# Tuning a minibinder against a ribonuclease P protein

The target is a Bacteroidota protein component of ribonuclease P, the enzyme that trims the 5′ ends of precursor tRNAs.

Target sequence: MPDPAYDLPLTHRLKSRAAISLLFTEGKSLVQEPLRLVYRQQPAKGDVAYRIAFSVSKRNHPKATDRNRIKRLLREGFRLEQHQLQIPEGIHADIICLYQSKKPTTFNELKGKFHLALERLSKELERGL

Starting design, a helical minibinder of 94 residues: NEEEDDTEEDREEKKLLIELADEAVALFRSAIEKGEVTAEVYENAIASKSFFSTFLKAFVEDEVAARFDREFDEILAAMAKQLKAKGLLGPSDQ

Folding the sequences together gives this model.
């Protein structure tokens, strides 16, 4: 039986221009190499506890096919580790994840890095209360 | 040169990032002009410079990224000056 905690439906994707603007003017940063997370918490007003977007540095990976491959690996690594992201009740988090290494990566590496990054982010969201 | 031509997604992401950076600069300059710089606004501007410097360097030409770095440096200097004039940020404000 599929575990719903491993799904990453479209409702969890960050697309709002206004939300992204607030991330860049009011957000905080957490670095777990090769990942950089920019995040901003706010009172919950909607149906999901978080929304996330994934980006890959074009300077570091000039070929679009390489960037698309890394984006797929980021989404999959996050999807399998999203249960580690514990968001306090009444809170919504907007997140951008940037892959900032010049090196290629693997699914297993990213899964391990998301495990650590999401545990750390959970602690930061609790402290922001 | 092994770099591929820009995709439509690449152009849209670059355009969005530049627009967001321009809007952030305008926001912070407005606070300076109105004399409404607080410690929180200053801290937000510091973090915002770091985010835009990171993302612009990742996606746009060096000349564009350098322009925004200079604009943010000017903003931070002006904010610090305004806070010091108000007694809210001294040379060793502890």
């Amino acid at each position: 039986m599929p575990d719903p905690a491993y799904d990453l439906p479209l409702t969890h994707r960050l697309k709002s221009r206004a939300a992204i603007s607030l991330l860049f003017t009011e957000g905080k940063s957490l670095v777990q190499e090769p990942l950089r997370l920019v995040y901003r918490q706010q009172p919950a007003k909607g149906d999901v506890a978080y929304r996330i977007a994934f980006s890959v540095s074009k300077r570091n990976h000039p070929k679009a096919t390489d960037r698309n491959r890394i984006k797929r690996l980021l989404r999959e690594g996050f999807r399998l580790e999203q249960h580690q992201l514990q968001i306090p009740e009444g809170i919504h988090a907007d997140i951008i994840c940037l892959y900032q290494s010049k090196k290629p990566t693997t699914f297993n590496e990213l899964k391990g890095k998301f495990h650590l990054a999401l545990e750390r982010l959970s602690k930061e969201l609790e402290r922001g209360l | 040169n092994e770099e591929e031509d820009d995709t439509e997604e690449d152009r849209e992401e670059k355009k969005l990032l530049i627009e967001l950076a321009d809007e952030a600069v305008a926001l912070f300059r407005s606070a300076i002009e109105k004399g409404e710089v607080t410690a929180e606004v200053y801290e937000n501007a510091i973090a915002s410079k770091s985010f835009f410097s990171t993302f612009l360097k990742a996606f746009v030409e060096d000349e564009v990224a350098a322009r925004f770095d200079r604009e943010f440096d000017e903003i931070l200097a002006a904010m610090a000056k305004q806070l010091k004039a108000k007694g809210l940020l001294g040379p060793s404000d502890q």

The target's site combines a helical stretch from R17 to E26, strands bearing V38, I96 and L98, and a basic region including K58, R59 and R67. All structures and effects here come from computer prediction and may not reflect real binding.

Each step makes substitutions in the template, the best binder so far.

## Step 1

True or false: V60->A is predicted to cost the binder some binding.

Result: False; it gains predicted binding, and A60 enters the template.

In the loop after helix 2, the binder's V60 only grazes target R59, whereas A60 hydrogen-bonds to it through the backbone. The smaller side chain may let this version of the loop settle closer.

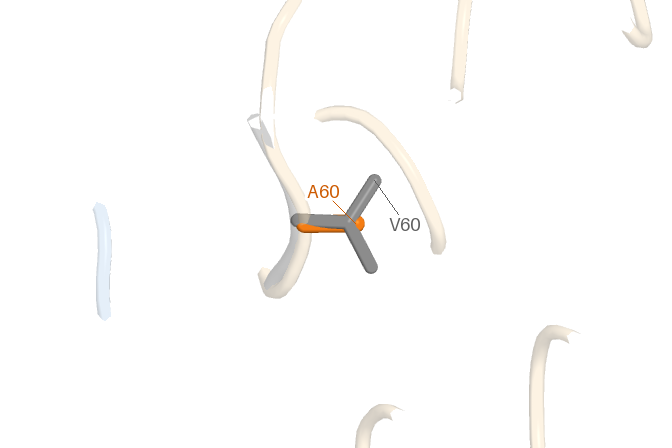
V60->A, with no target residue near enough to draw; close-ups show old side chains in gray, new ones in orange and target residues in blue. The close-ups each come from a single predicted structure, whose polar contacts are dashed; the text follows the consensus of the predictions, so the two can differ.

## Step 2

How would E2->P, L27->K, F51->I and K57->R change the modelled interaction?

Result: They strengthen it, and all four are carried forward.

On binder helix 1, K27 trades leucine's packing against target T25 for a salt bridge to target E26. On helix 2, I51 covers less than phenylalanine did but still meets target F24 and V38, and R57 keeps the backbone hydrogen bond to target R59. P2 makes no lasting contact. The binder's N44 and T54 also come to rest on target E26 and R36, respectively. Charge pairing may help, but no substitution can be credited individually.

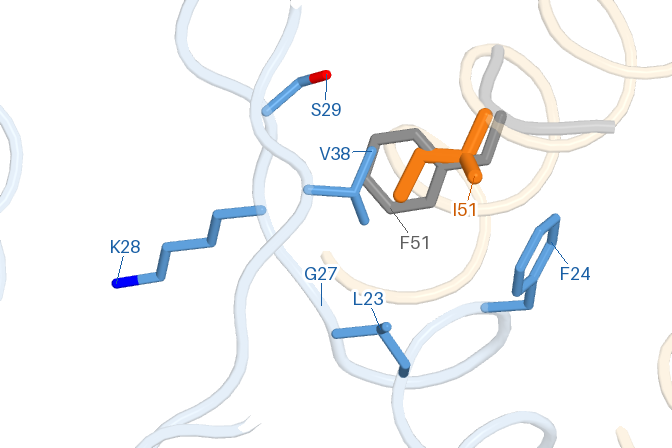
F51->I beside target L23, F24, G27, K28, S29 and V38.

## Step 3

Would the F72->L variant be expected to bind less well than the template?

Result: No, about as well. The template keeps F72.

Neither side chain at this helix 3 position makes steady contact with the target, which probably explains the indifference.

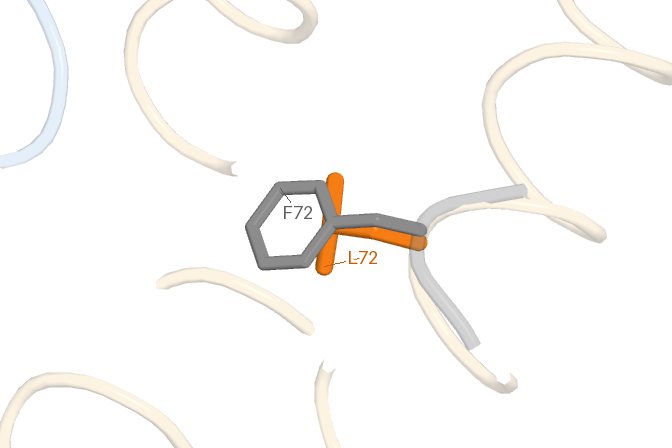
F72->L, with no target residue near enough to draw.

## Step 4

Is D10->E predicted to improve on the template?

Result: No, the two are roughly equal, so D10 stays.

Both acids form a salt bridge from helix 1 to target R67. The longer glutamate also packs against that arginine, but the shared charge seems to be enough.

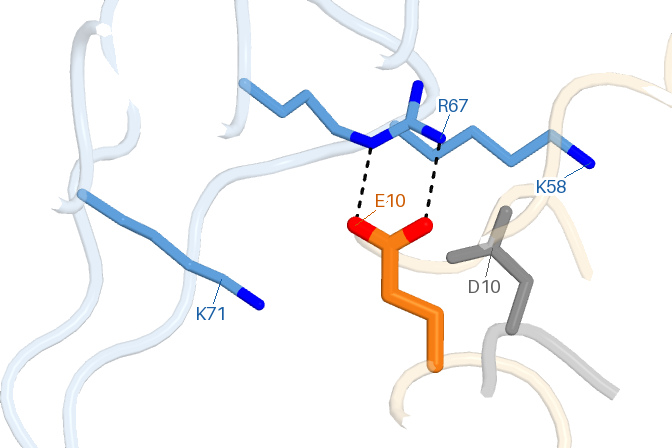
D10->E near target K58, R67 and K71.

## Step 5

Is F52->K favourable or unfavourable for predicted binding?

Result: Strongly unfavourable. The template keeps F52.

On binder helix 2, F52 lies against target F24. Lysine still touches that residue and even hydrogen-bonds to its backbone. A flexible, charged chain is probably a poor replacement for a broad nonpolar ring here, and the added bond does not compensate.

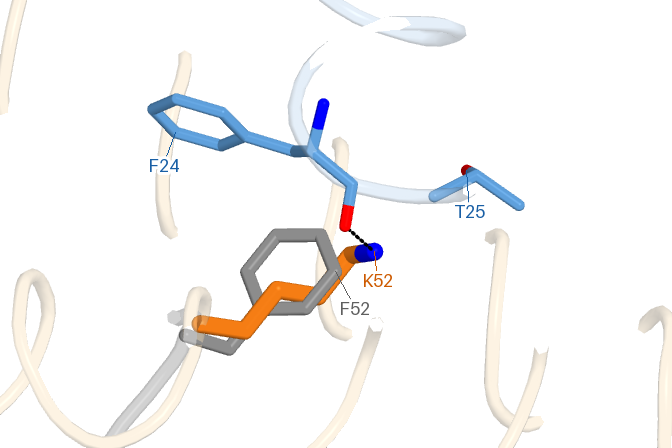
F52->K beside target F24 and T25.

## Step 6

True or false: T7->K, E13->Y, L20->Q and F52->L together reduce predicted binding.

Result: True, the model loses binding, and the template stands.

In the binder's opening loop, K7 gives up a faint touch on target A64. On helix 1, Y13 gains a hydrogen bond to target S55, while Q20 keeps leucine's contacts with target I20 and S21 and adds F24. L52 still meets target F24. The contacts alone hardly explain the decline, though a polar residue at 20 or a missing ring at 52 may suit this nonpolar patch less.

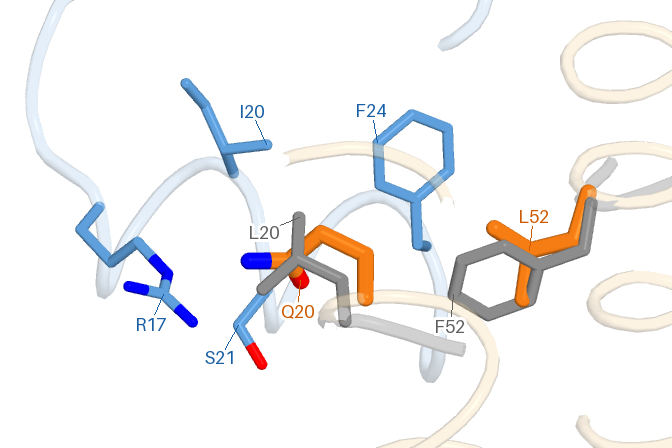
L20->Q and F52->L near target R17, I20, S21 and F24.

## Step 7

What would E23->W, K27->N, F28->L and F52->K do to the modelled interaction?

Result: They weaken it greatly, and none is kept.

The model cannot place this binder reliably, so its contacts are unknown. The substitutions remove the helix 1 charges that pair with target R17 and E26, and shrink a side chain that skims target T25. F52->K, damaging alone, could account for much of the loss.

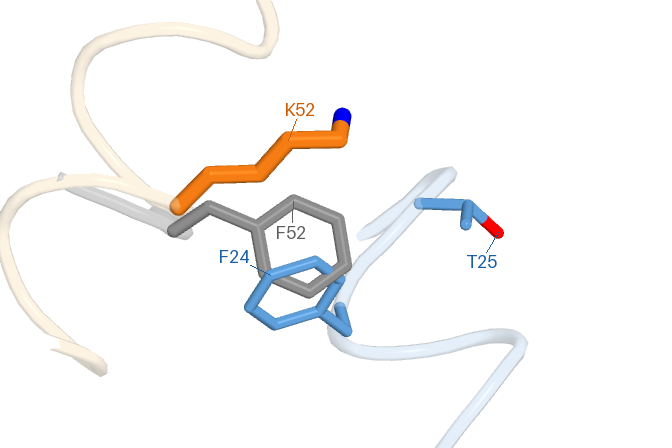
F52->K with target F24 and T25.

## Step 8

Would a variant with E19->H, A47->I, F55->L and A60->M be expected to bind less well?

Result: Yes, far less well. The template is unchanged.

The binder's F55 reaches from helix 2 into a hydrophobic patch of target F24, V38, I96 and L98; leucine meets only F24 and L98. H19 loses the salt bridge to target R17, as does the binder's unchanged E23. I47 gains packing on target K28, and M60 makes a backbone hydrogen bond to target R59. The lost coverage and charge pairing plausibly outweigh these.

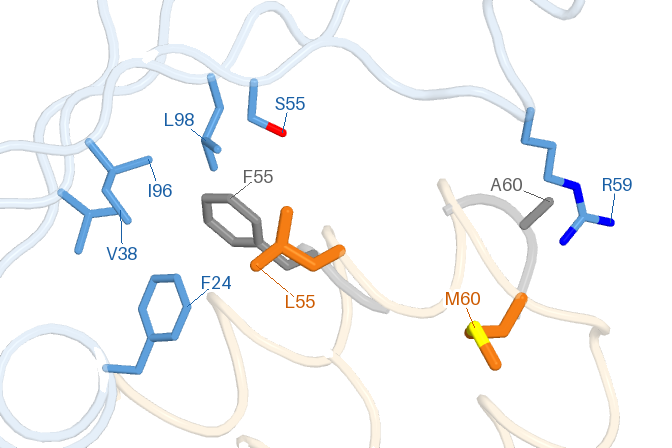
F55->L and A60->M with target F24, V38, S55, R59, I96 and L98.

## Step 9

Do D5->N, D10->E, E23->D and A24->V make a predicted improvement?

Result: No, they are a large setback and are discarded.

Although still acidic, the binder's shorter D23 no longer reaches target R17. V24 presses on target T25, which alanine only brushed, and nearby K27 and N44 of the binder lose target E26. Helix 1 may be sitting differently. N5 adds a backbone hydrogen bond to target R67, and E10 keeps its salt bridge there, without rescuing the design.

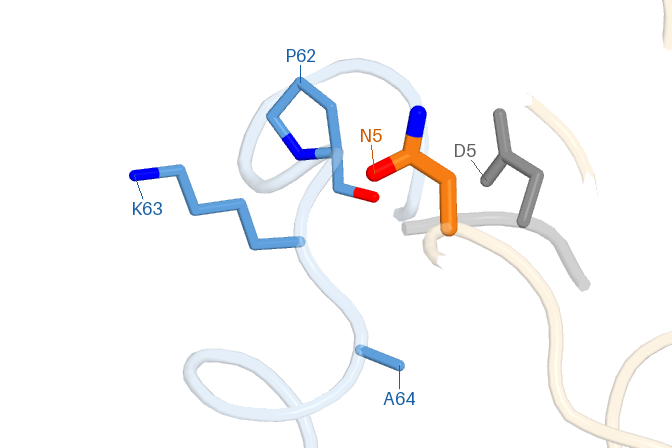
D5->N near target P62, K63 and A64, with the old binder laid onto the new pose.

## Step 10

Are E4->A, R57->K, F59->Q and A60->V favourable or unfavourable in the model?

Result: Neither; they look neutral, and the template stays.

Around the end of helix 2, the binder's K57 and V60 largely let go of target R59. Meanwhile Q59 hydrogen-bonds to target S55 and the backbone of V56 and K58, where phenylalanine made only glancing contact. These effects may cancel, which would explain why restoring V60 shows no net cost. A4 loses just a faint touch on target P62.

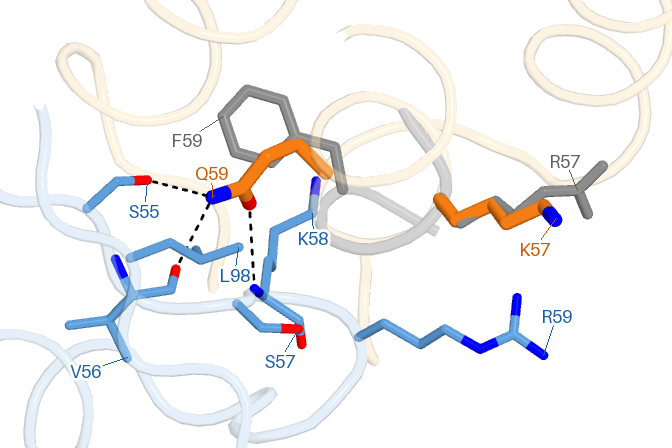
F59->Q and R57->K beside target S55 through R59, and L98.

## Step 11

True or false: P2->E, E4->A, D6->L and D22->S would cost some predicted binding.

Result: False; modelled binding is retained without a gain, so the template remains.

The binder's positions 2, 4 and 6 lie in its opening loop, and 22 in helix 1. None holds the target steadily before or after, so their chemistry probably matters little to the interface.

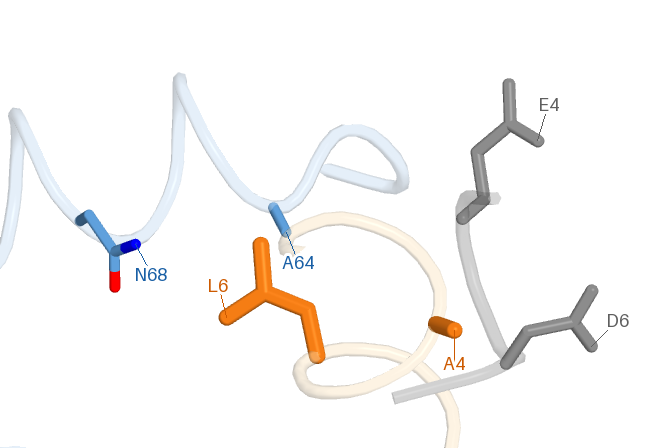
D6->L and E4->A near target A64 and N68, with the old binder laid onto the new pose.

## Step 12

How would L17->M, E19->D, F28->W and F52->Y alter the predicted interaction?

Result: They weaken it and are dropped.

The binder's M17 and Y52 preserve packing on target F24, while W28 loses a light touch on target T25. D19 falls short of a salt bridge with target R17, again suggesting that an acid's length matters there. The binder's K27 and N44 also leave target E26, so the cause is uncertain.

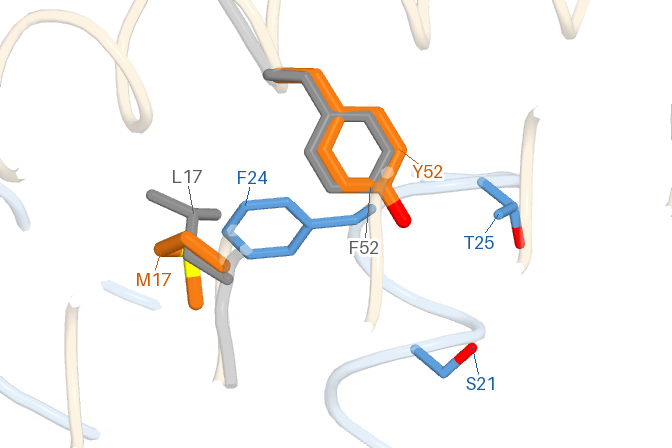
F52->Y and L17->M near target S21, F24 and T25.

## Step 13

Would a variant with L17->Y, F55->N, A58->S and D62->N be expected to bind less well?

Result: Yes, much less well. The template holds.

The binder's small, polar N55 scarcely reaches the hydrophobic patch, and N62 on helix 3 lacks the charge that paired with target R59. Both are plausible causes. S58 keeps the backbone bonds to target K58 and R59 but loses target L98, while Y17 still rests on target F24.

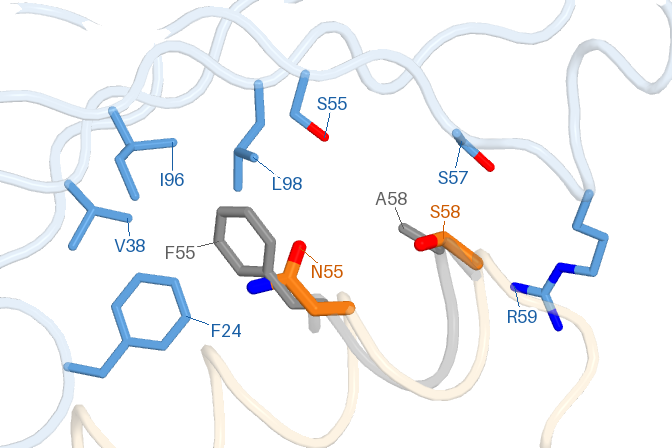
A58->S and F55->N with target F24, V38, S55, S57, R59, I96 and L98.

## Step 14

Are E23->K, A24->L, K27->P and F52->Y predicted to improve on the template?

Result: No, they do far worse, and none is adopted.

The binder's K23 and P27 lose the salt bridges to target R17 and E26. Lysine shares arginine's charge, and proline tends to disrupt helices. L24 adds packing on target F24 and T25, but Y52 now slips off target F24. Several of these changes could share the blame.

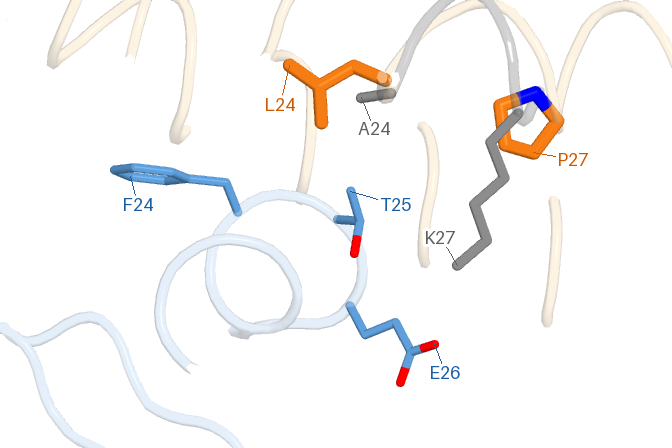
A24->L and K27->P beside target F24, T25 and E26.

## Step 15

Is the combination of D10->E, A24->S, N44->Q and F55->A favourable for modelled binding?

Result: It is strongly unfavourable, and the template is retained.

The binder's A55 touches only target F24, leaving V38, I96 and L98 behind. Q44 loosens its hold on target E26, while S24 skims target T25 as alanine did. E10, neutral alone, still pairs with target R67. The missing ring is the likeliest cause, though it is not isolated.

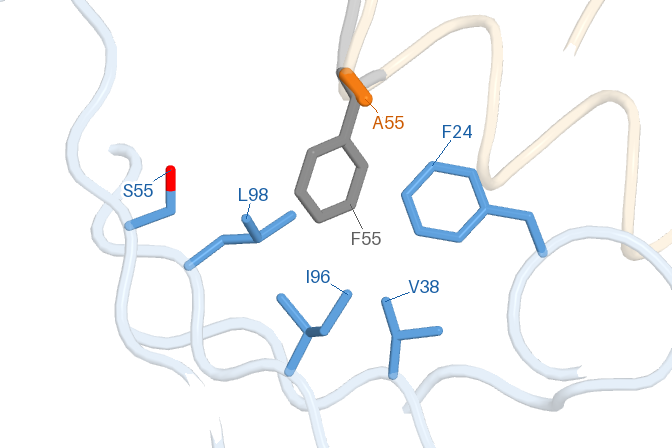
F55->A with target F24, V38, S55, I96 and L98.

## Step 16

True or false: D10->N, E19->R, N44->Q and F55->M would reduce predicted binding.

Result: True, the predicted loss is large. The template stays.

The binder's N10 packs on target K58 instead of pairing with R67, and R19 loses the salt bridge to target R17. Q44 still meets target E26. M55 is hydrophobic, yet reaches only target F24, suggesting that this patch needs shape as well as nonpolar character.

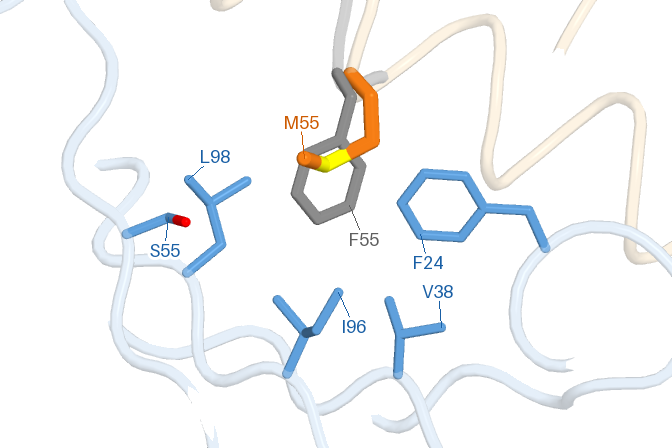
F55->M with target F24, V38, S55, I96 and L98.

## What this target wants

The best design comes from step 2 and carries E2->P, L27->K, F51->I, K57->R and V60->A. It is predicted to bind far better than the start, with a confidently modelled interface.

Final sequence: NPEEDDTEEDREEKKLLIELADEAVAKFRSAIEKGEVTAEVYENAIASKSIFSTFLRAFAEDEVAARFDREFDEILAAMAKQLKAKGLLGPSDQ

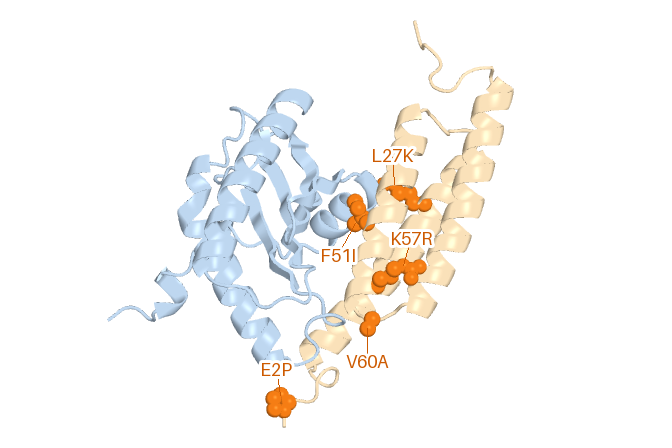
The final complex, with the target pale blue, the binder pale orange and side chains that differ from the start as orange spheres.

The predictions favor a hydrophobic centre around target F24, built from the binder's L17, I51, F52 and F55. Phenylalanine looks best at both 52 and 55, although only lysine at 52 was tested alone.

Around that centre, they favor complementary charges on the binder: glutamates at 19 and 23 for target R17, either acid at 10 for target R67, D62 for target R59 and K27 for target E26. Most of this evidence comes from combined substitutions.

They also favor keeping the binder's A24 beside target T25, and A58 where the backbone pairs with target K58 and R59. Alanine at 60 helps in the starting context, while the binder's opening residues and positions 22 and 72 appear tolerant.

The changes to avoid, on these predictions, are a charge at 52, a smaller or polar side chain at 55, and shortening or reversing the acids that face target R17.